The starting design is an 80-residue minibinder modelled against an archaeal Mg-dependent DNase.

Target sequence: MCQILTDSHLHIADEGFPGTYGDYQSLQRAVSCTASVSDWDAQSGKSADNTVQCYGVHPWFCGEWNGDVAERLRSILASDGRFHVGEIGLDAKKGDISEQMPAFIAQLEIAKETGRVATIHITDSEKEVLDAVRRAGCKAVLHSFSAESYAKPFAEAGCFFSISPRILSRSDARIIRLLGSIPDDRLLLESDAPHQGRNFTSMGEFASRIAGFKGVPPEELLRTVADNFTRVFG

Starting binder sequence: QSPFSRAELQAMRRVLMKMAYRLDQRLRDARAQARIANNNGIDDDDEDSESADGDPEVRETKAELDAAFAMLAEVDRLLQ

A model of the two together, with the target as the first chain:
């Protein structure tokens, strides 16, 4: 029986991709995101039928954001209704989020105006991201989500939650609590390849680990995640 | 008189930013992997905490990231 493997966040344009990702070519569906504007053309050159392409400016690169970049993003989204927005967001460990906020808000507004999904980076900035998502009202996916105390308000805002192998650094009790905080119909899985895990080699193995923590068969988890993927990304 | 034009400094800044970004991703992963290897460590809400910084790969990656930030600071100073 074939596994239905989906990956809600990877960086196909990153020069390190696929890294250690052994079963990448077995993915039924994937989402690829950009970080800097220089990734946009590289990602477009690597498009595949099974891969959803997200375009955006990551908070680390917020200094690249301006009106010409905004117009270019709008043009990219208009060229194909299957394109979405990402990776965008806030990273308080990088620096002052007040410098990051204008690019983040503008990209959330573009996602709302165009009816597209925003895939969002959050580091030490959950409250500010929640407030911004509430105001923009766009569909959103929280990339590499780990802040269980914010799961309820984000779920009430309509967000989906993408879980990466990074959570495996937590104790079993904390992993179970995080997973229990996420509605089953909002759960997604991701690799964040090539950035994740010198020991991450298989989405199938990662999904089996998550299924074990949730107390469900891996095949059931994979079907649930694939259904959620289709509901959010089409 | 300056060895670098403004355009050259801006291109250097873009390269250094991408380098720092990739190093930061490697650092976050190296910290997570070091915690997994400890498997009995005290659980920490801060996934980027320095609790695993005794690990050799973590130390090496952090040193490289610190160097990239130092070069970025110098480029930014020259762009003023």

The binder's first helix carries most of the interface. Its M17 and Y21 rest on the target's aromatic W60 and F61, while K18 and R22 pair with target acids. Farther along, I36 lies against target L168 and S169. An acidic loop then meets basic target residues, and the second helix adds E57 and F69, against target R198 and W60 respectively.

All structures and outcomes here are computed predictions, not measurements. Each candidate is built on the current lead, initially the starting design, and compared with it.

## Candidate 1

The substitutions are Y21I+D29E+D48E+F69Y. Y21 lies against target A35, H58, W60 and F61; D29 bonds to the backbone of target G197 and R198; D48 and F69 touch target K93 and W60/K94, respectively. The predicted effect is strongly negative. I21 reaches only W60, and the binder shifts. Losing the ring probably outweighs the new salt bridges from E29 and E48.

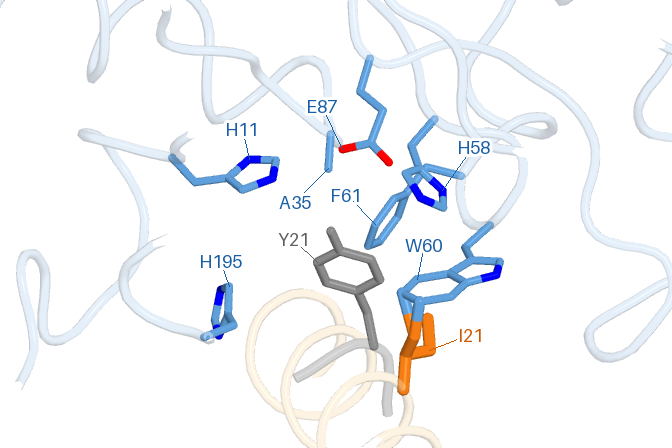
Y21I near target H58, W60 and F61, with the old side chain gray, the new one orange and target residues blue. Each close-up shows one of several predicted models, with close polar atoms joined by dashes; only those that persist from model to model count as bonds in the text.

## Candidate 2

In M17L+G41P+I42L+D43E, M17 starts against target W60 and F61, G41 and I42 lack stable contacts, and D43 bonds to target S171 and R174. This combination is expected to enhance affinity and becomes the current lead. L17 keeps the aromatic contacts, P41 meets target R170 and S171, and L42 pairs backbones with target S169. Although E43 loosens, D45 gains a salt bridge to target R170. A better-seated loop may explain the gain.

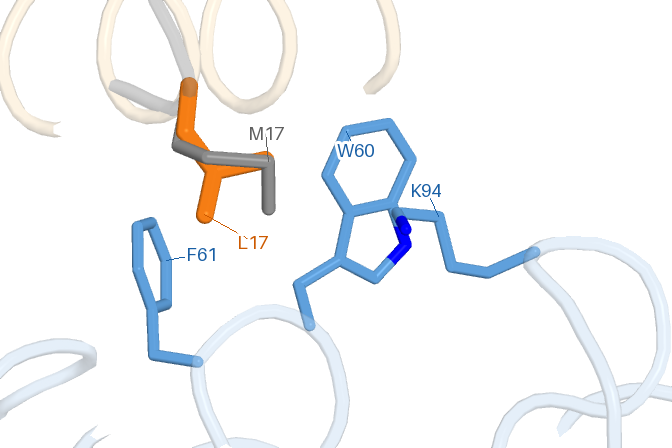
M17L beside target W60, F61 and K94.

## Candidate 3

Q33F+I36V+D55E+F69Y alters residues touching target G197 to N199 (Q33), L168 and S169 (I36), and W60 (F69); D55 has no partner. Predicted affinity is essentially unchanged, so the lead stays. F33 retains R198, V36 retains S169, and E47 gains a salt bridge to target R166, perhaps offsetting the thinner packing.

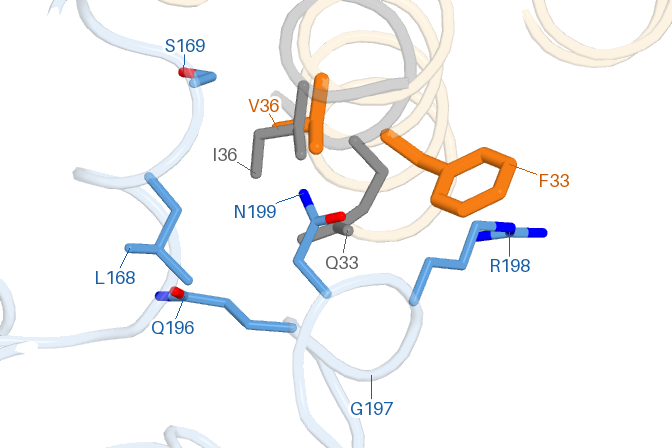
Q33F and I36V near target L168, S169 and R198.

## Candidate 4

Next is Q25T+E43F+D45Q. Q25 contacts target R166 and H195, E43 grazes target S171 and R174, and D45 pairs with target R170 and R174. The predicted effect is negative. T25 keeps only H195, while F43 and Q45 find no partner. Removing acids from beside the arginines plausibly loosens the loop, since P41 also loses contact.

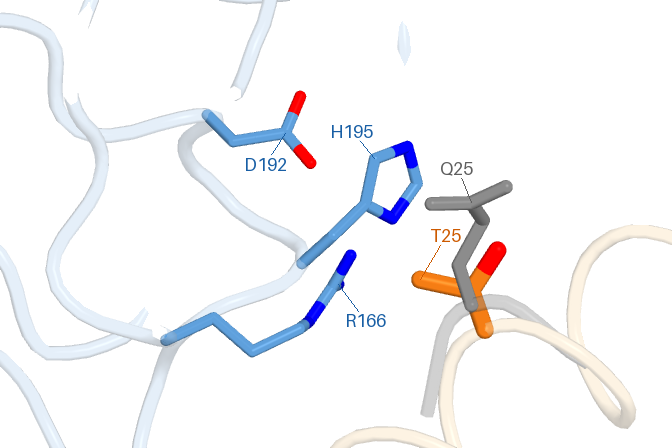
Q25T with target R166, D192 and H195.

## Candidate 5

L17F+R35W+I36L+D45F replaces the leucine on target W60 and F61, both helix residues on target S169, and the arginine-paired aspartate. These substitutions are expected to reduce affinity. F17 additionally reaches target K94, but W35 and L36 hardly meet the target. F45 touches S169, probably a poor exchange for salt bridges.

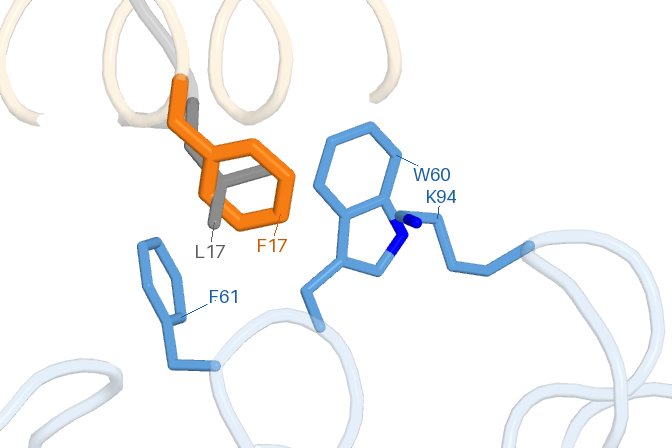
L17F beside target W60, F61 and K94.

## Candidate 6

In A20M+A37Q+D45K, A20 initially brushes target W60, A37 is free, and D45 pairs with target R170 and R174. The predicted effect is negative. M20 packs against W60 while binder F69 loses it, suggesting crowding. K45 has no partner, as might be expected of a positive charge near arginines.

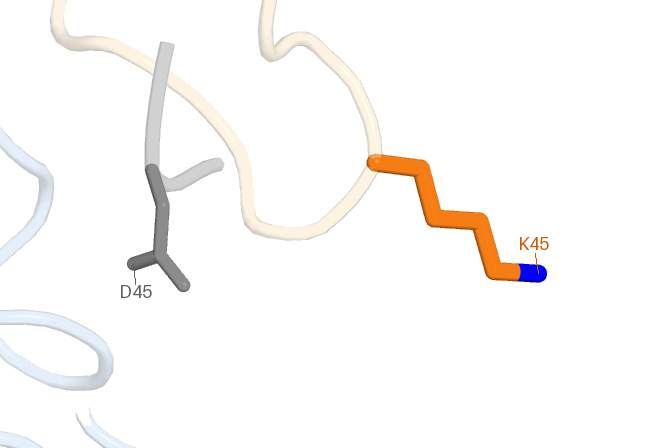
D45K, with the old binder overlaid on the new pose and no target residue close enough to draw.

## Candidate 7

Y21S+Q33E+L42M changes the tyrosine among the target's rings, the glutamine beside target R198 and the leucine paired with target S169. A large drop in affinity is predicted. E33 forms a salt bridge with R198 and M42 preserves the backbone bond, but S21 touches only W60. Lost ring packing is again the likely cause.

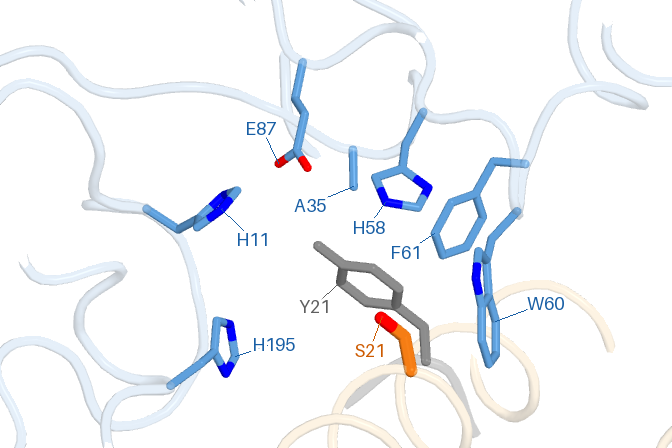
Y21S near target A35, H58, W60 and F61.

## Candidate 8

A20L+A34Y+I36N replaces an alanine skimming target W60, a free alanine, and the isoleucine on target L168 and S169. The predicted effect is strongly negative. L20 adds little contact, Y34 none, and binder F69 leaves W60. N36 scarcely reaches its neighbours; a polar amide probably suits L168 poorly.

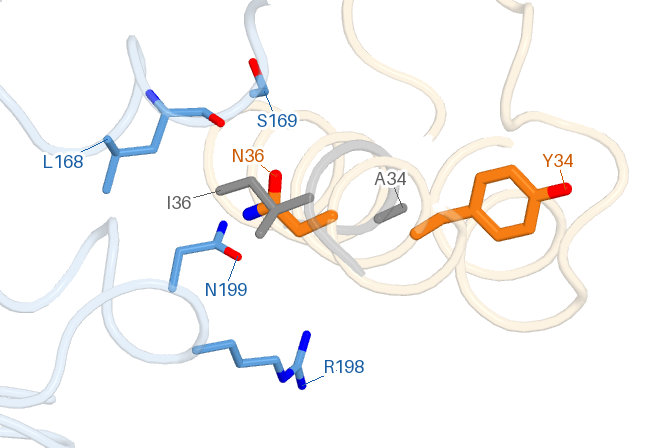
I36N and A34Y with target L168, S169, R198 and N199.

## Candidate 9

The substitutions are R22E+P41E+E43T. R22 pairs with target D14 and E15, P41 rests on target R170 and S171, and E43 is peripheral. Affinity is expected to fall. E22 now faces like charges, and neither E41 nor T43 holds a contact. Repulsion and lost loop packing may both contribute.

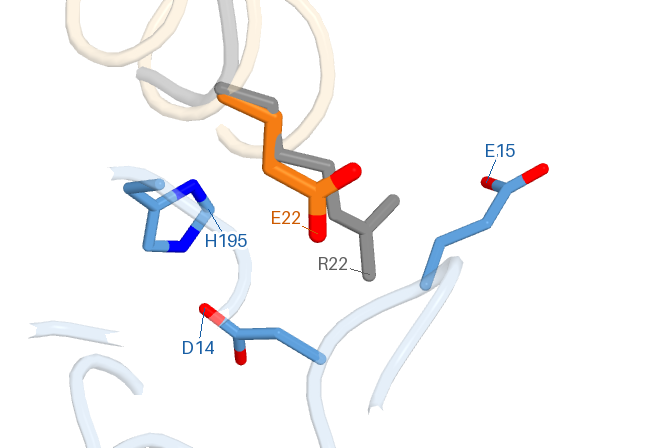
R22E near target D14, E15 and H195.

## Candidate 10

L17V+D29T+D45K alters contacts with target W60 and F61 (L17), H195 to G197 (D29), and R170 and R174 (D45). The predicted effect is negative. The shorter V17 misses W60, T29 bonds to the H195 backbone, and K45 bonds to R174 only through its own backbone. Lost salt bridges, including binder E57's to target R198, probably contribute.

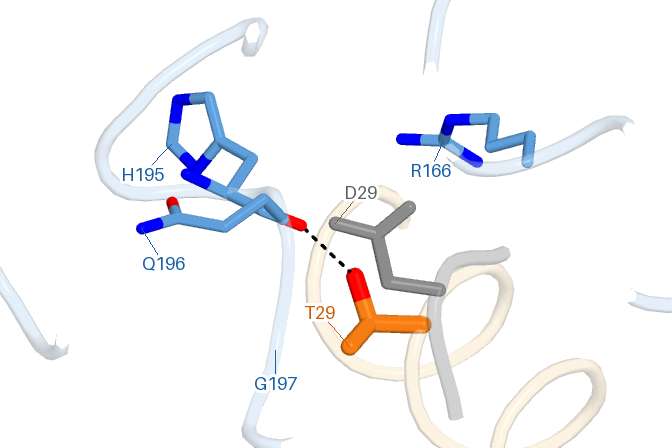
D29T beside target H195, Q196 and G197.

## Candidate 11

Y21H+R22Q+D29E replaces the tyrosine on target H58, W60 and F61, the arginine on target D14 and E15, and the aspartate near target G197. The predicted effect is neutral, and the lead stands. H21 packs against those same rings and hydrogen-bonds to H58, suggesting that another aromatic side chain can serve. Q22 and E29 touch target H195 and Q196, respectively.

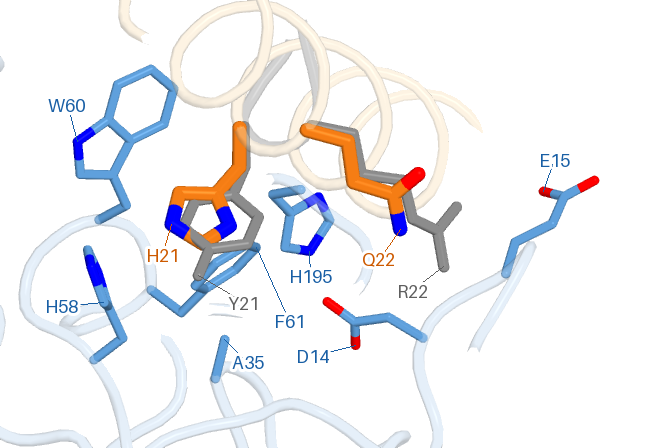
Y21H and R22Q with target D14, E15, H58, W60 and F61.

## Candidate 12

In A20K+L42G+E47N, A20 starts at the edge of target W60, L42 pairs with target S169, and E47 grazes target S146 and R166. The substitutions are expected to reduce affinity sharply. No reliable pose emerges, so contacts cannot explain the result. Glycine might make the loop too flexible, or lysine might fit poorly beside W60.

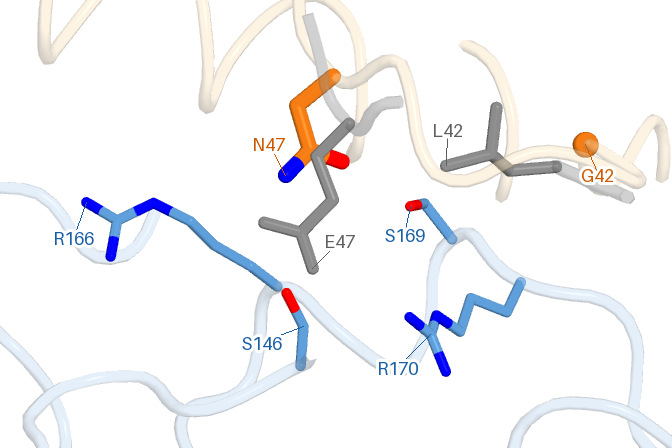
L42G and E47N near target S146, R166, S169 and R170.

## Candidate 13

Y21H+D24G+D45W changes both Y21 and D24, which touch target W60, and D45, which pairs with target R170 and R174. The predicted effect is negative. H21 keeps the ring contacts, G24 loses W60, and W45 spreads over the arginines and nearby residues. Since Y21H was tolerated earlier, suspicion falls on the lost salt bridges and on glycine, which tends to destabilize helices.

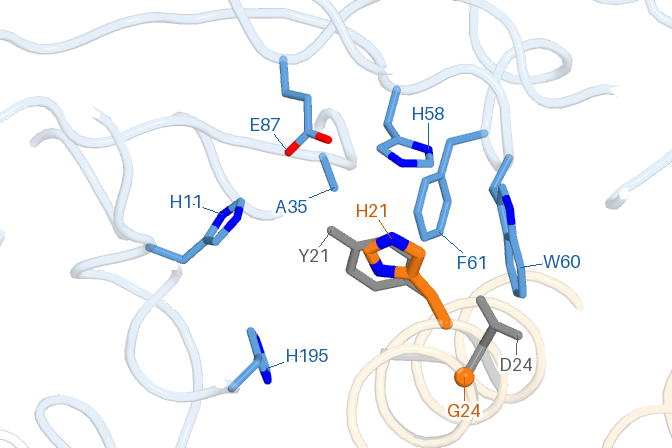
Y21H and D24G near target H58, W60 and F61.

## Candidate 14

D29Q+R35Y+P41A replaces residues lying on target H195 to G197, S169, and R170 and S171, respectively. Weaker binding is predicted. Q29 touches G197 without the former hydrogen bond, Y35 loses contact, and A41 only brushes the surface. The cost may be shared among these losses.

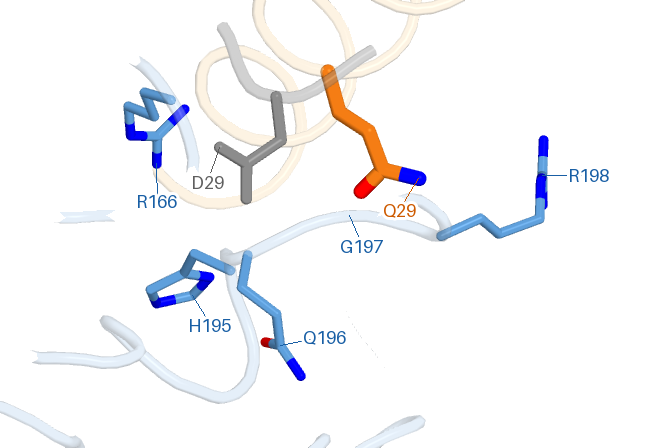
D29Q beside target H195, Q196 and G197.

## Candidate 15

In D24N+P41K+E43L, D24 begins on target W60, P41 on target R170 and S171, and E43 at the interface's margin. No clear change in affinity is expected, so the lead remains. N24 retains W60, and L43 makes no contact. K41 keeps the packing, bonds to the target L168 backbone and pairs with target D172, perhaps compensating for proline's lost rigidity.

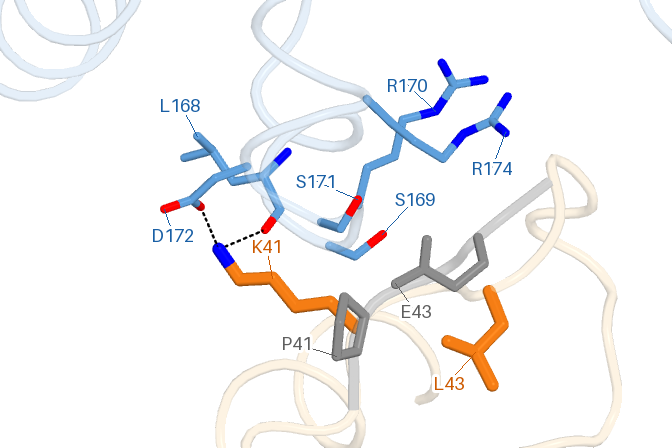
P41K and E43L with target L168, R170, S171 and D172.

## Candidate 16

A20K+Q33K+P41M+E43D alters residues near target W60 (A20), R198 (Q33), R170 (P41) and R174 (E43). The predicted effect is strongly negative. M41 and D43 maintain loop contacts, but K20 and K33 bring positive charge near target K94 and R198, and binder L17 loses W60. The lysines are the likelier culprits.

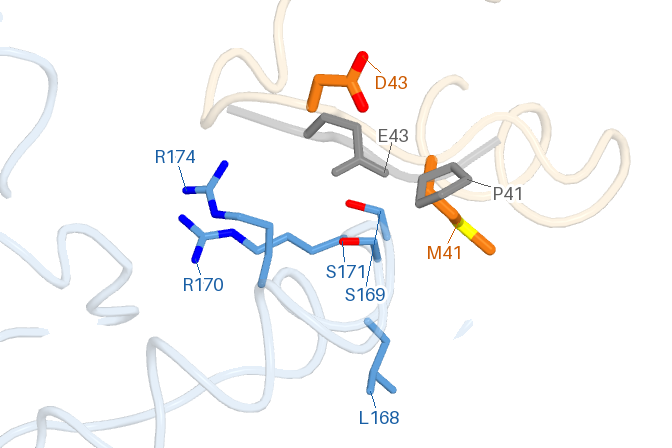
P41M and E43D near target S169, R170, S171 and R174.

## Candidate 17

L17M+A34L+A37L restores the original methionine against target W60 and F61 and enlarges alanines that have no target partner. It is expected to reduce affinity. M17 now touches F61 and target K94 but misses W60, while L34 and L37 add no contact. Leucine may fit position 17 better, though the other substitutions could matter.

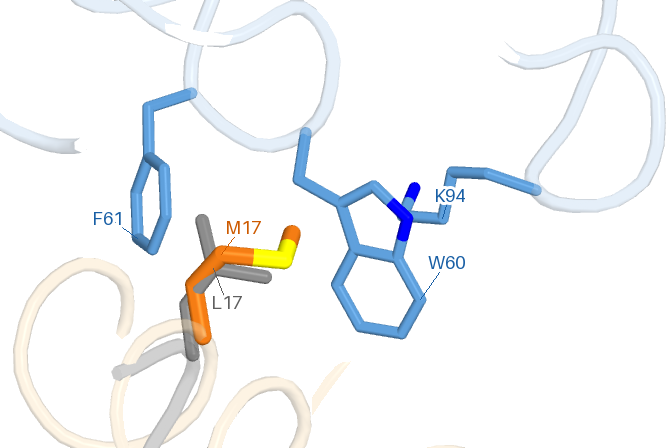
L17M beside target W60, F61 and K94.

## Candidate 18

The substitutions are K18M+Q25N+D44G. K18 bonds to target S36, S38 and D39 and rests on F61; Q25 contacts target R166 and H195; D44 skims target R170 and R174. The predicted effect is positive, making this the current lead. M18 keeps only F61, N25 keeps H195, and the G44 backbone hydrogen-bonds to R174. With several polar bonds lost, contacts do not readily explain the gain. Methionine may be easier to bury than lysine, or glycine may let the loop settle.

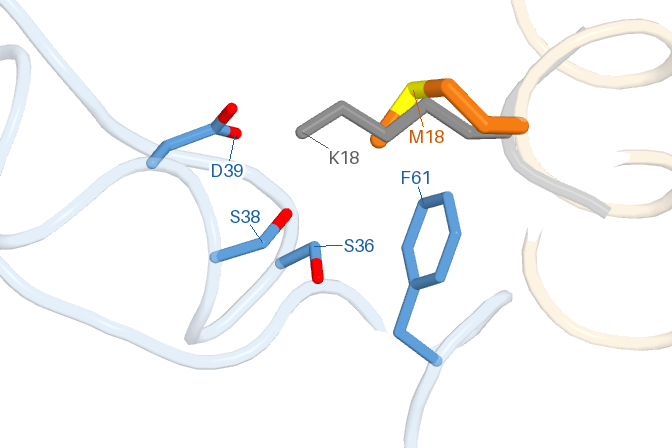
K18M with target S36, S38, D39 and F61.

## The resulting design

Candidate 18 is the best overall, carrying M17L+K18M+Q25N+G41P+I42L+D43E+D44G. It is expected to bind more tightly than the starting design, and its interface is predicted with confidence.

Final binder sequence: QSPFSRAELQAMRRVLLMMAYRLDNRLRDARAQARIANNNPLEGDDEDSESADGDPEVRETKAELDAAFAMLAEVDRLLQ

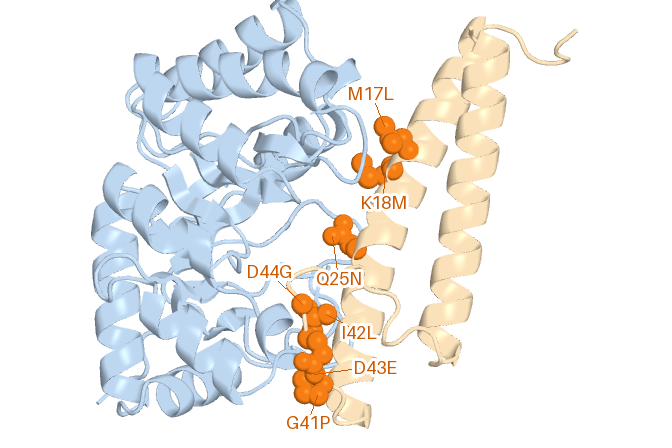
The final complex, with the target pale blue, the binder pale orange and substituted side chains as orange spheres.

## What this target favors

Because substitutions came in groups, preferences at single positions are inferences. Against target H58, W60 and F61, the predictions favor an aromatic ring at binder position 21, supported by leucine at 17 and F69, with methionine accommodated at 18. Position 20 appears best left as alanine, since every candidate that enlarged it fared worse.

Along the helix, the predictions favor arginine or neutral glutamine at 22, facing target D14 and E15, and isoleucine or valine at 36, near target L168 and S169. In the loop, they favor proline or lysine at 41, leucine at 42 with its backbone paired to target S169, and possibly glycine at 44. Aspartate at 45, facing target R170 and R174, is a consistent preference: every candidate replacing it lost predicted affinity. Binder D46, E47, D48 and E57 complement target K93, R166 and R198.

The predictions discourage losing the ring at 21, placing like charges opposite target residues at 22, 33 or 45, and adding bulk at 34 or 37, where it finds little to touch.